# Exploring an antibody interface with a Shimia Hpt domain

The target is an Hpt domain-containing protein from Shimia, possibly a single domain of it. The site is mostly helical, mixing hydrophobic and polar side chains, and includes the N-terminal tail.

Target sequence: MFPDDHQDKFDRLRRHFMSGLPQREAEIEEHTATLLEHGADKSALDGLHLAAHKLAGICATYGLHRLGQLAEKAEALLERSQQQAPCDAEMESILVAADLLTEELGCVIETA

Starting antibody Fv: VH: QITLKESGPTLVKPTQTLTLTCTFSGFSLSRDDVGVSWIRQPPGKALEWLASIFSDDFKHYNPSLKSRLTVTKDTSKNQVVLTMTNMDPVDTATYYCARQVFPLFAYWGQGTLVTVSS VL: DIQMTQSPSSLSTSVGDRVTITCRASQDIDTLLAWYQQKPGKAPKLLIYDAGTPFSGVASRFSGSGSGTDFTFTISSLQPEDVATYFCQQLLDGYLTFGQGTKLEIK

The two are predicted to dock like this:
Amino acid sequence: MFPDDHQDKFDRLRRHFMSGLPQREAEIEEHTATLLEHGADKSALDGLHLAAHKLAGICATYGLHRLGQLAEKAEALLERSQQQAPCDAEMESILVAADLLTEELGCVIETA
Amino acid sequence: QITLKESGPTLVKPTQTLTLTCTFSGFSLSRDDVGVSWIRQPPGKALEWLASIFSDDFKHYNPSLKSRLTVTKDTSKNQVVLTMTNMDPVDTATYYCARQVFPLFAYWGQGTLVTVSS
Amino acid sequence: DIQMTQSPSSLSTSVGDRVTITCRASQDIDTLLAWYQQKPGKAPKLLIYDAGTPFSGVASRFSGSGSGTDFTFTISSLQPEDVATYFCQQLLDGYLTFGQGTKLEIK
């Protein structure tokens, strides 16, 4: 509940955030596709980690809590892979987390 | 009308755990985009955001400090509690709680100075 | 992560002067920037958000401008009560970073 004479500016901030979600979804899908086709590609793992990290912060700020929780989980799984390549079980967990994240992104984008 | 106030110890020894309480009035944690946040300021230095908590108990932490921080709330008392483990003299700062709307902080407590010293 | 760099670190000028403080972001943040005033011993006060939108009750002598990476905060005519440290804050991501501040004094 910010003062009502500022609501249109906060609506602009929210719209700016929401307008970026399709691009964020596309980025995550691209990295996920690279992992599926080429395996534990470091660039794709790092890119997915960064995308999840950024999304977690923004979602917390704008009240998208389920999306934020999924982003934080994906980020945590990918943080472990920054030091060494993930094993097959870790890779499967990463891909499942990315799929859940993309599914929720699609849901949020459609209901925006 | 909106007020926040920090309470807790002003002197803590190294390695001890700090617990601070923010008591607020004039609003409730009922909107997903409204939170209560903890921000600290070492003497003469920049503000550093620590943690935020939102209406459904969703929590968001500064990544560099996340292993040391816990934030909780009691909505029936309009209180938010920060716990910070393993305090060190470099953690000496004024600790603020503030109402967060989006990434903005229009309403702050007066702050409480916490000194970490033997 | 987004870093905010302010300049100058301190500034001493006279009542009635125009004051200009700059803030630079390490990446493009569009207009997503706020300015705060902090008087000695007090909590920060929100002055400007979205680069140039004044918050409620803020005196008209305070203004902001900029987009992308370079932002300017201006006091059109410095008053004695404006002695404070001024901080910028990026509004783009939820890892909530502040500039290191500009200490403003009167000669």

Structures and binding changes alike come from computation, not from lab measurement. Antibody residues are marked VH or VL and numbered sequentially along each chain; unmarked residues are the target's. Each round starts from, and is compared with, the best design so far, the incumbent.

## 1. What do VH Phe102Tyr, VL Ser56Phe and VL Tyr95Thr do?

Together they are predicted to impair binding greatly. VH Tyr102 adds contact with Arg14, but VL Phe56 cannot keep serine's hydrogen bond to His6. Shortening VL Tyr95 removes its hydrogen bonds to His53 and its packing against Gly57, and the antibody shifts.

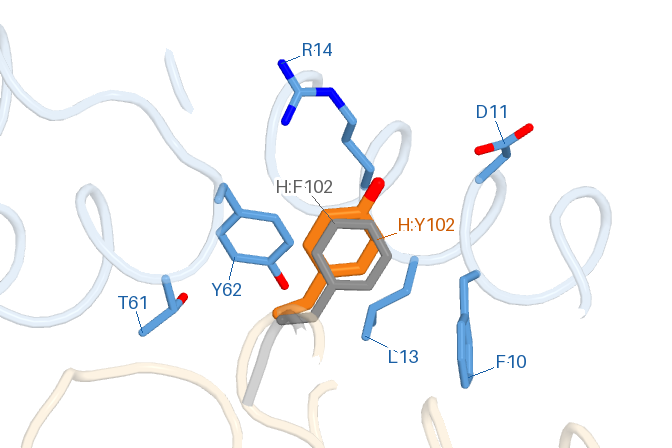
VH Phe102Tyr, old side chain gray and new orange, with target Phe10, Arg14 and Tyr62 in blue. Each close-up shows one of several predicted models, with close polar atoms joined by dashes; the text goes by what most predictions agree on, which may be fewer bonds.

## 2. How do VH Asp33Glu, VH Asp56Asn and VL Leu32Tyr fare?

This set is predicted to impair binding. VH Glu33 only grazes Gly63, VH Asn56 keeps the hydrogen bond to His65, and VL Tyr32 retains Leu13 while bonding to the backbone of His16 and Phe17. Although VH Arg31 leaves Met1, the contacts offer no clear explanation.

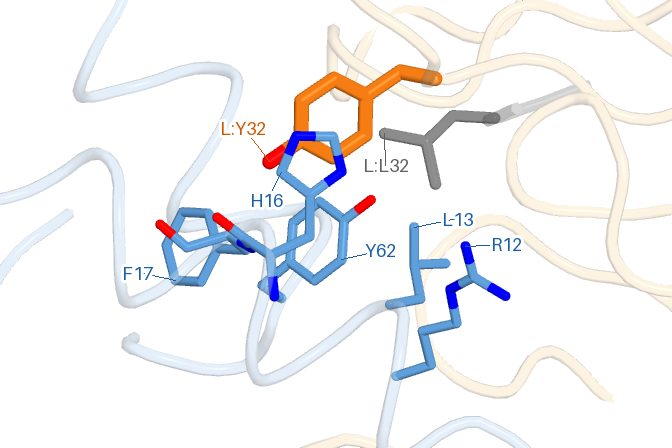
VL Leu32Tyr with target Leu13, His16 and Phe17.

## 3. What about VH Leu104Ile, VL Phe55Val and VL Gly94Leu?

These swaps are predicted to impair binding severely. In the incumbent, VH Leu104 rests on Phe10, VL Phe55 covers Phe2 and Pro3, and VL Gly94 skims Gly57, Ile58 and Thr61. Leucine may not fit where glycine does, but the new complex is too uncertain to tell.

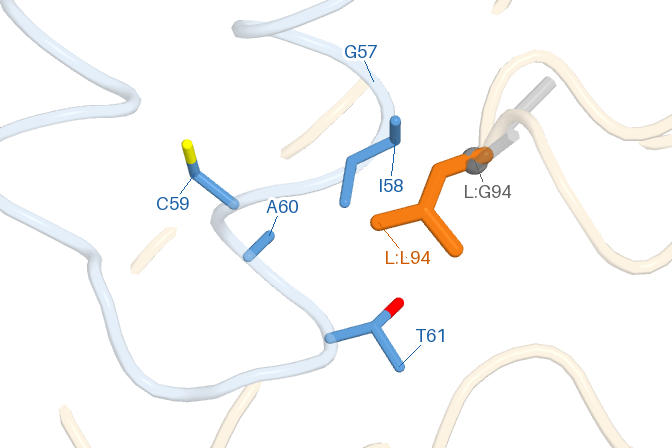
VL Gly94Leu with target Gly57, Ile58 and Thr61.

## 4. What follows from VH Asp32Tyr, VL Leu32Met and VL Asp50Gln?

The trio is predicted to impair binding. VH Tyr32 settles against Gly63 and VL Met32 reaches His16, but neutral VL Gln50 gives up the salt bridge to Arg12. The added packing may not repay the lost charge pair.

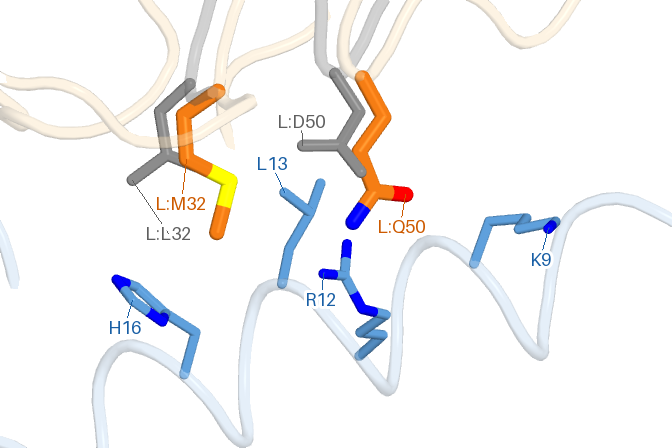
VL Asp50Gln and VL Leu32Met with target Arg12, Leu13 and His16.

## 5. What happens with VH Lys59Asp, VL Asp30Thr and VL Gly94Gln?

Impaired binding is predicted. VH Asp59 loses a faint contact with Glu72, and VL Thr30 loosens from His16. VL Gln94 gains packing against Gly57 and Ala60 and a backbone hydrogen bond to Thr61, yet the antibody moves, perhaps to accommodate it.

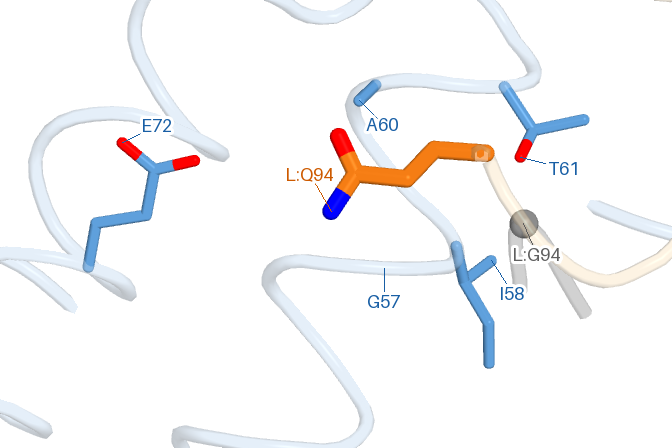
VL Gly94Gln with target Gly57, Ala60 and Thr61.

## 6. What does VH Phe102Tyr do alone?

It is predicted to leave binding about unchanged, so the incumbent stays. The ring keeps Phe10 and Tyr62 and adds Arg14 and a hydrogen bond to Asp11, while VL Leu32 leaves Leu13. Round 1's loss therefore probably involves its VL swaps.

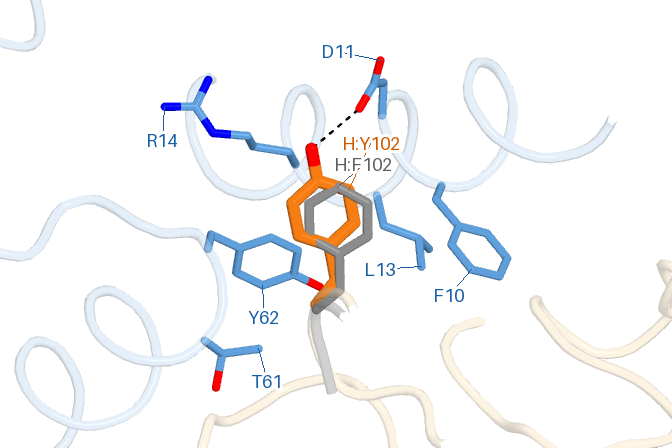
VH Phe102Tyr with target Phe10, Asp11, Arg14 and Tyr62.

## 7. How do VH Asp32Pro, VH His60Leu and VL Asp93Phe fare?

They are predicted to improve binding, and all are carried forward. VL Asp93 hardly reaches Ile58, whereas phenylalanine lies against Arg24 and Lys54, whose long side chains can suit an aromatic ring. VH Leu60 extends the packing from Ala60 to Gly57, and VH Pro32 only brushes His65. As the antibody resettles, VH Pro103 gains Ile58 and Tyr62.

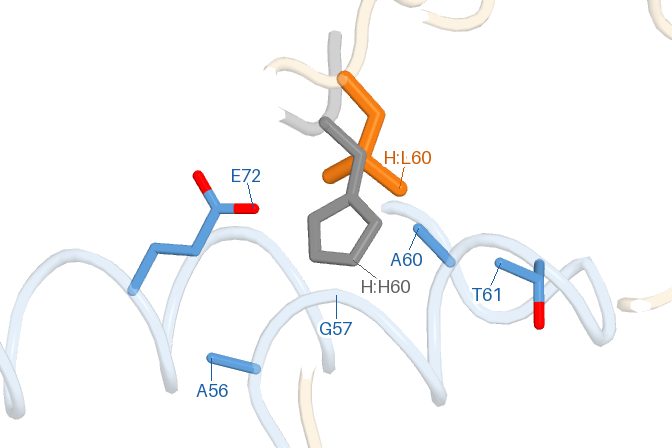
VH His60Leu with target Gly57 and Ala60.

## 8. What comes of VH Leu104Val, VL Leu91Thr and VL Phe93Asp?

The combination is predicted to impair binding. In a shifted complex, VH Val104 trades Phe10 and Leu13 for Phe2. VL Thr91 loses Leu13 and the backbone hydrogen bond to Tyr62, while VL Asp93 leaves Arg24 and Lys54 for Gly57 and Ile58. Reduced hydrophobic coverage is a plausible cause.

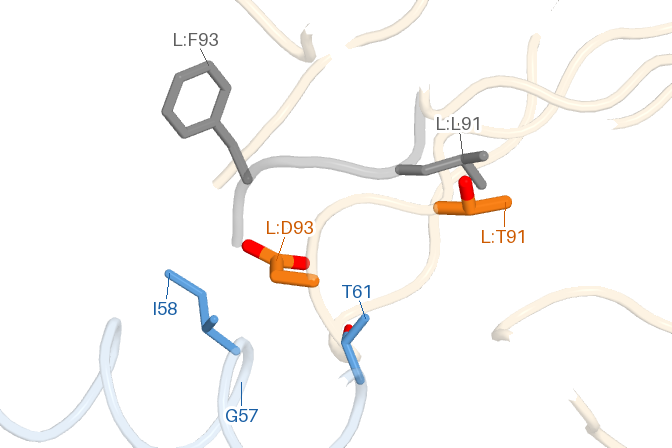
VL Phe93Asp and VL Leu91Thr with target Gly57, Ile58 and Thr61, the old binder overlaid on the new pose.

## 9. What is the effect of VH Pro103Ala?

The swap is predicted to impair binding. Proline nestles against Ile58, Thr61 and Tyr62, while alanine holds no lasting contact and the antibody shifts. The ring likely both fills this spot and steadies CDR-H3.

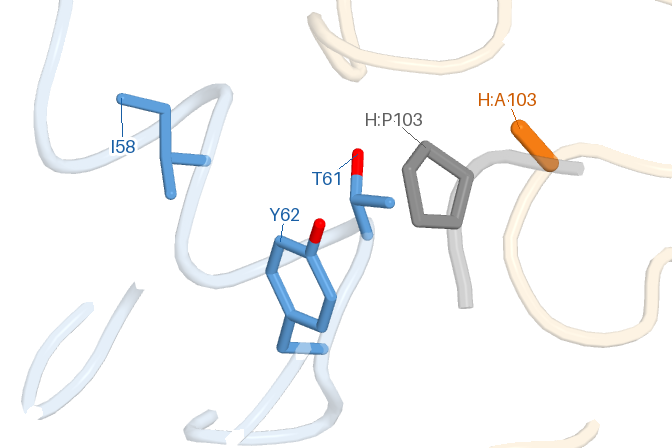
VH Pro103Ala with target Ile58, Thr61 and Tyr62.

## 10. What about VH Phe58Tyr?

It is predicted to improve binding and joins the incumbent. This CDR-H2 ring keeps Ala60 and His65, adds packing against Gln69, and now hydrogen-bonds to Glu72 and the Gln69 backbone. The hydroxyl appears to find polar partners without sacrificing the ring's fit.

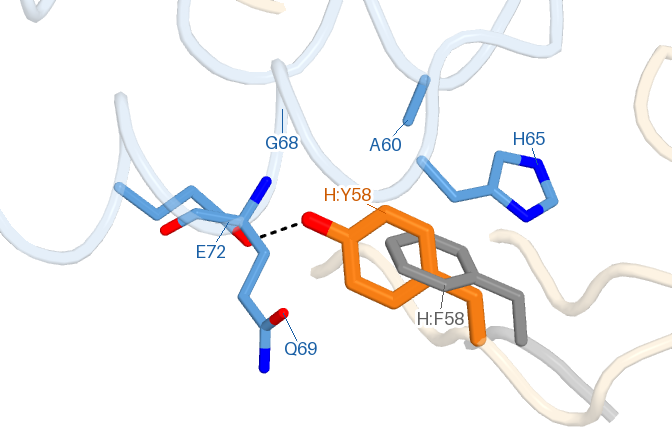
VH Phe58Tyr with target Ala60, His65, Gln69 and Glu72.

## 11. How does VL Leu91Phe fare?

It is predicted to impair binding sharply. Phenylalanine keeps leucine's contacts with Leu13 and Tyr62, but VH Leu60 loses Ala60, and VH Pro103 loses Ile58 and Thr61. The larger ring may disturb packing elsewhere in the interface.

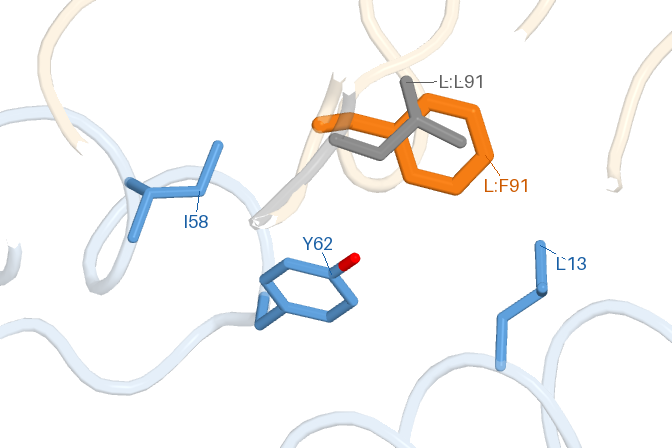
VL Leu91Phe with target Leu13, Ile58 and Tyr62.

## 12. What do VH Tyr58Phe, VL Leu32Val and VL Phe93Asp do?

They are predicted to impair binding greatly. VH Phe58 forfeits the hydrogen bonds to Gln69 and Glu72, and VL Asp93 abandons Arg24 and Lys54. Where VL Leu32 spans Leu13, His16 and Phe17, the shorter valine scarcely reaches Leu13. The antibody also shifts.

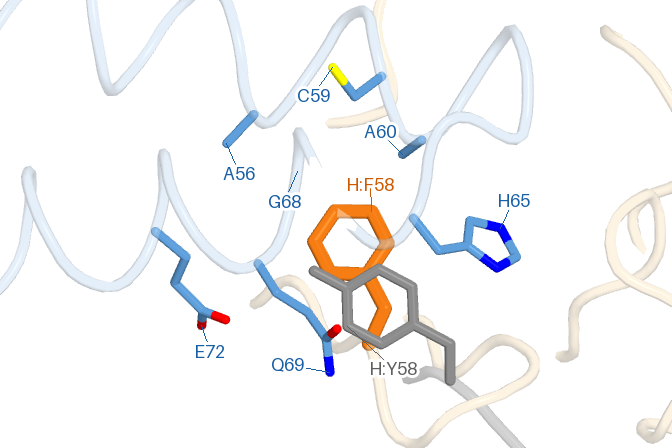
VH Tyr58Phe with target His65, Gln69 and Glu72.

## 13. What happens with VH Pro103Ser, VL Tyr49Pro and VL Thr53Glu?

Severely impaired binding is predicted. The antibody moves, and VH Ser103 replaces proline's packing with a hydrogen bond to Thr61. VL Pro49 still touches His6 but loses the hydrogen bond to it, along with Lys9 and Phe10. VL Glu53 loses Lys9 and Arg12 despite its complementary charge.

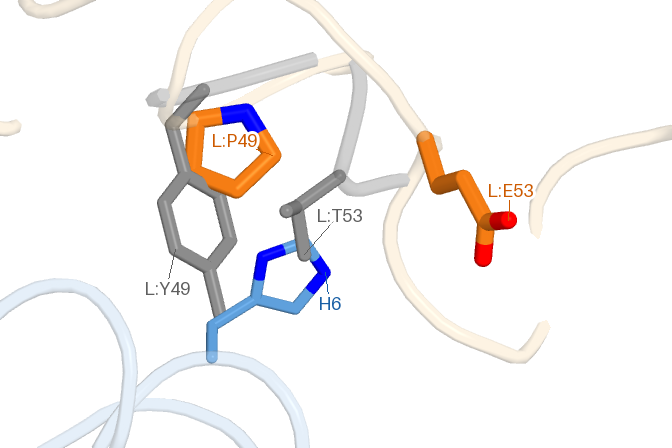
VL Tyr49Pro and VL Thr53Glu with target His6, the old binder overlaid on the new pose.

## 14. What follows from VH Tyr58Phe, VH Leu104Val and VL Leu32Val?

These swaps are predicted to impair binding heavily. VH Phe58 again lacks tyrosine's hydrogen bonds, VH Val104 keeps Phe10 but exchanges Leu13 for Phe2, and VL Val32 withdraws from Leu13, His16 and Phe17. Each trims a side chain, and their costs cannot be separated here.

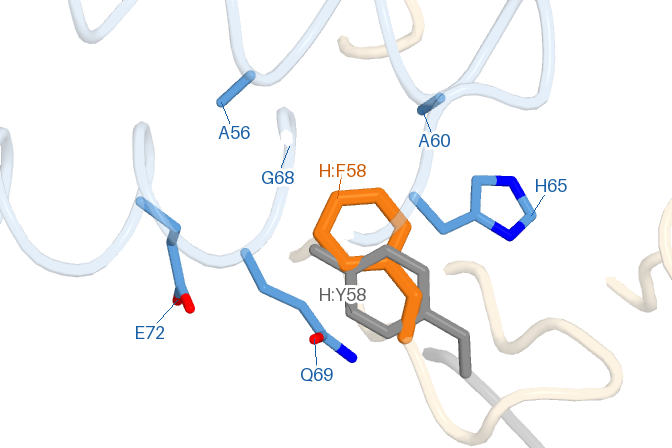
VH Tyr58Phe with target Ala60, Gln69 and Glu72.

## 15. What does VL Phe93Asp do alone?

It is predicted to impair binding. Packing against Arg24 and Lys54 disappears, and aspartate finds no stable partner, even though both are positively charged. This suggests the phenylalanine contributes to round 7's gain.

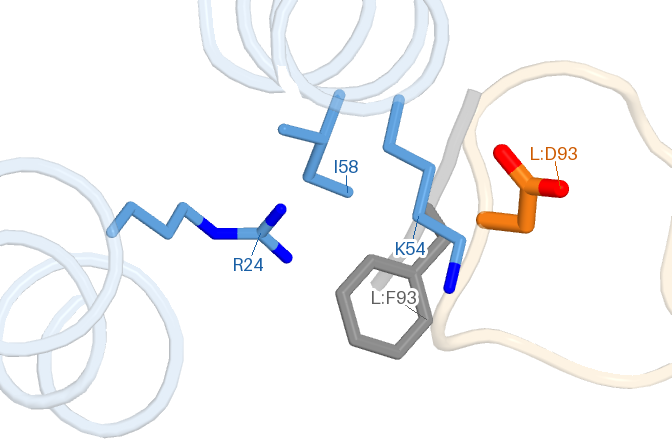
VL Phe93Asp with target Arg24, Lys54 and Ile58.

## 16. What comes of VH Ser55Ile, VH Val101Leu and VL Phe55Trp?

The set is predicted to improve binding and is kept. VL Trp55 spreads across Pro3, His6 and Phe10, where phenylalanine meets only Pro3. VH Leu101 retains Phe2 and Phe10, and VH Ile55, like serine, makes no lasting contact. The broader ring is a plausible contributor, though it is never tested alone.

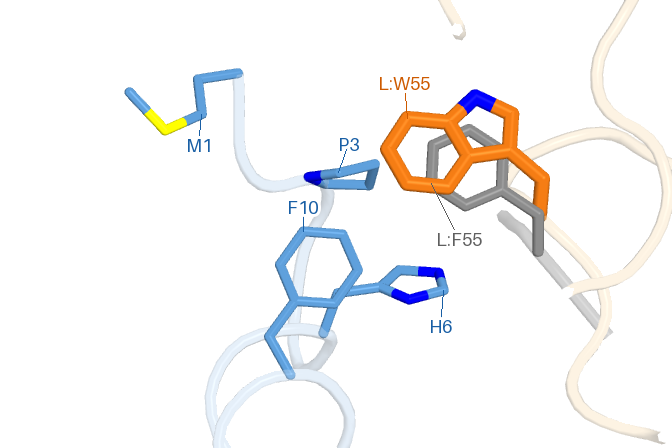
VL Phe55Trp with target Pro3, His6 and Phe10.

## Which design comes out best?

The round 16 design is predicted to bind far better than the start. It carries VH Asp32Pro, Ser55Ile, Phe58Tyr, His60Leu and Val101Leu, plus VL Phe55Trp and Asp93Phe.

Final sequence: VH: QITLKESGPTLVKPTQTLTLTCTFSGFSLSRPDVGVSWIRQPPGKALEWLASIFIDDYKLYNPSLKSRLTVTKDTSKNQVVLTMTNMDPVDTATYYCARQLFPLFAYWGQGTLVTVSS VL: DIQMTQSPSSLSTSVGDRVTITCRASQDIDTLLAWYQQKPGKAPKLLIYDAGTPWSGVASRFSGSGSGTDFTFTISSLQPEDVATYFCQQLLFGYLTFGQGTKLEIK

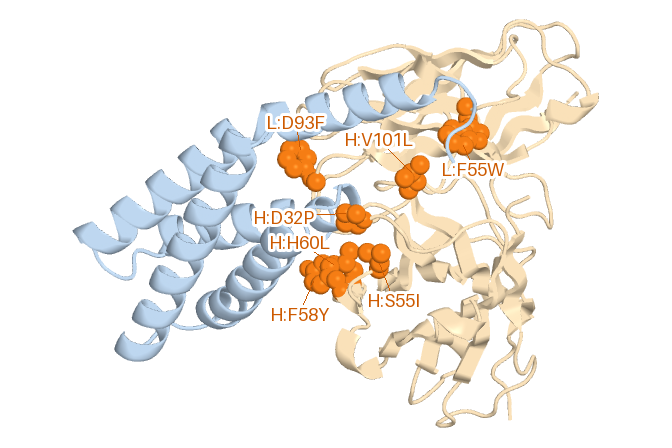
The whole final complex, target pale blue and binder pale orange, with side chains changed from the start as orange spheres.

## What does this target want from a binder?

Single swaps give the clearest guidance. The predictions favor tyrosine at VH 58 to bond with Gln69 and Glu72, proline at VH 103 against Ile58, Thr61 and Tyr62, phenylalanine at VL 93 against Arg24 and Lys54, and leucine at VL 91 beside Leu13. VH 102 accepts phenylalanine or tyrosine.

Less directly, grouped swaps favor hydrophobic cover around Phe10 and Leu13 from VH Leu104, VL Leu32, VL Tyr49 and VL Trp55, with VL Asp50 paired to Arg12 and VL Tyr95 against His53.

The predictions argue against shrinking these packing residues, enlarging VL Leu91 or, less certainly, VL Gly94, and adding an acidic side chain merely because a basic target residue is nearby.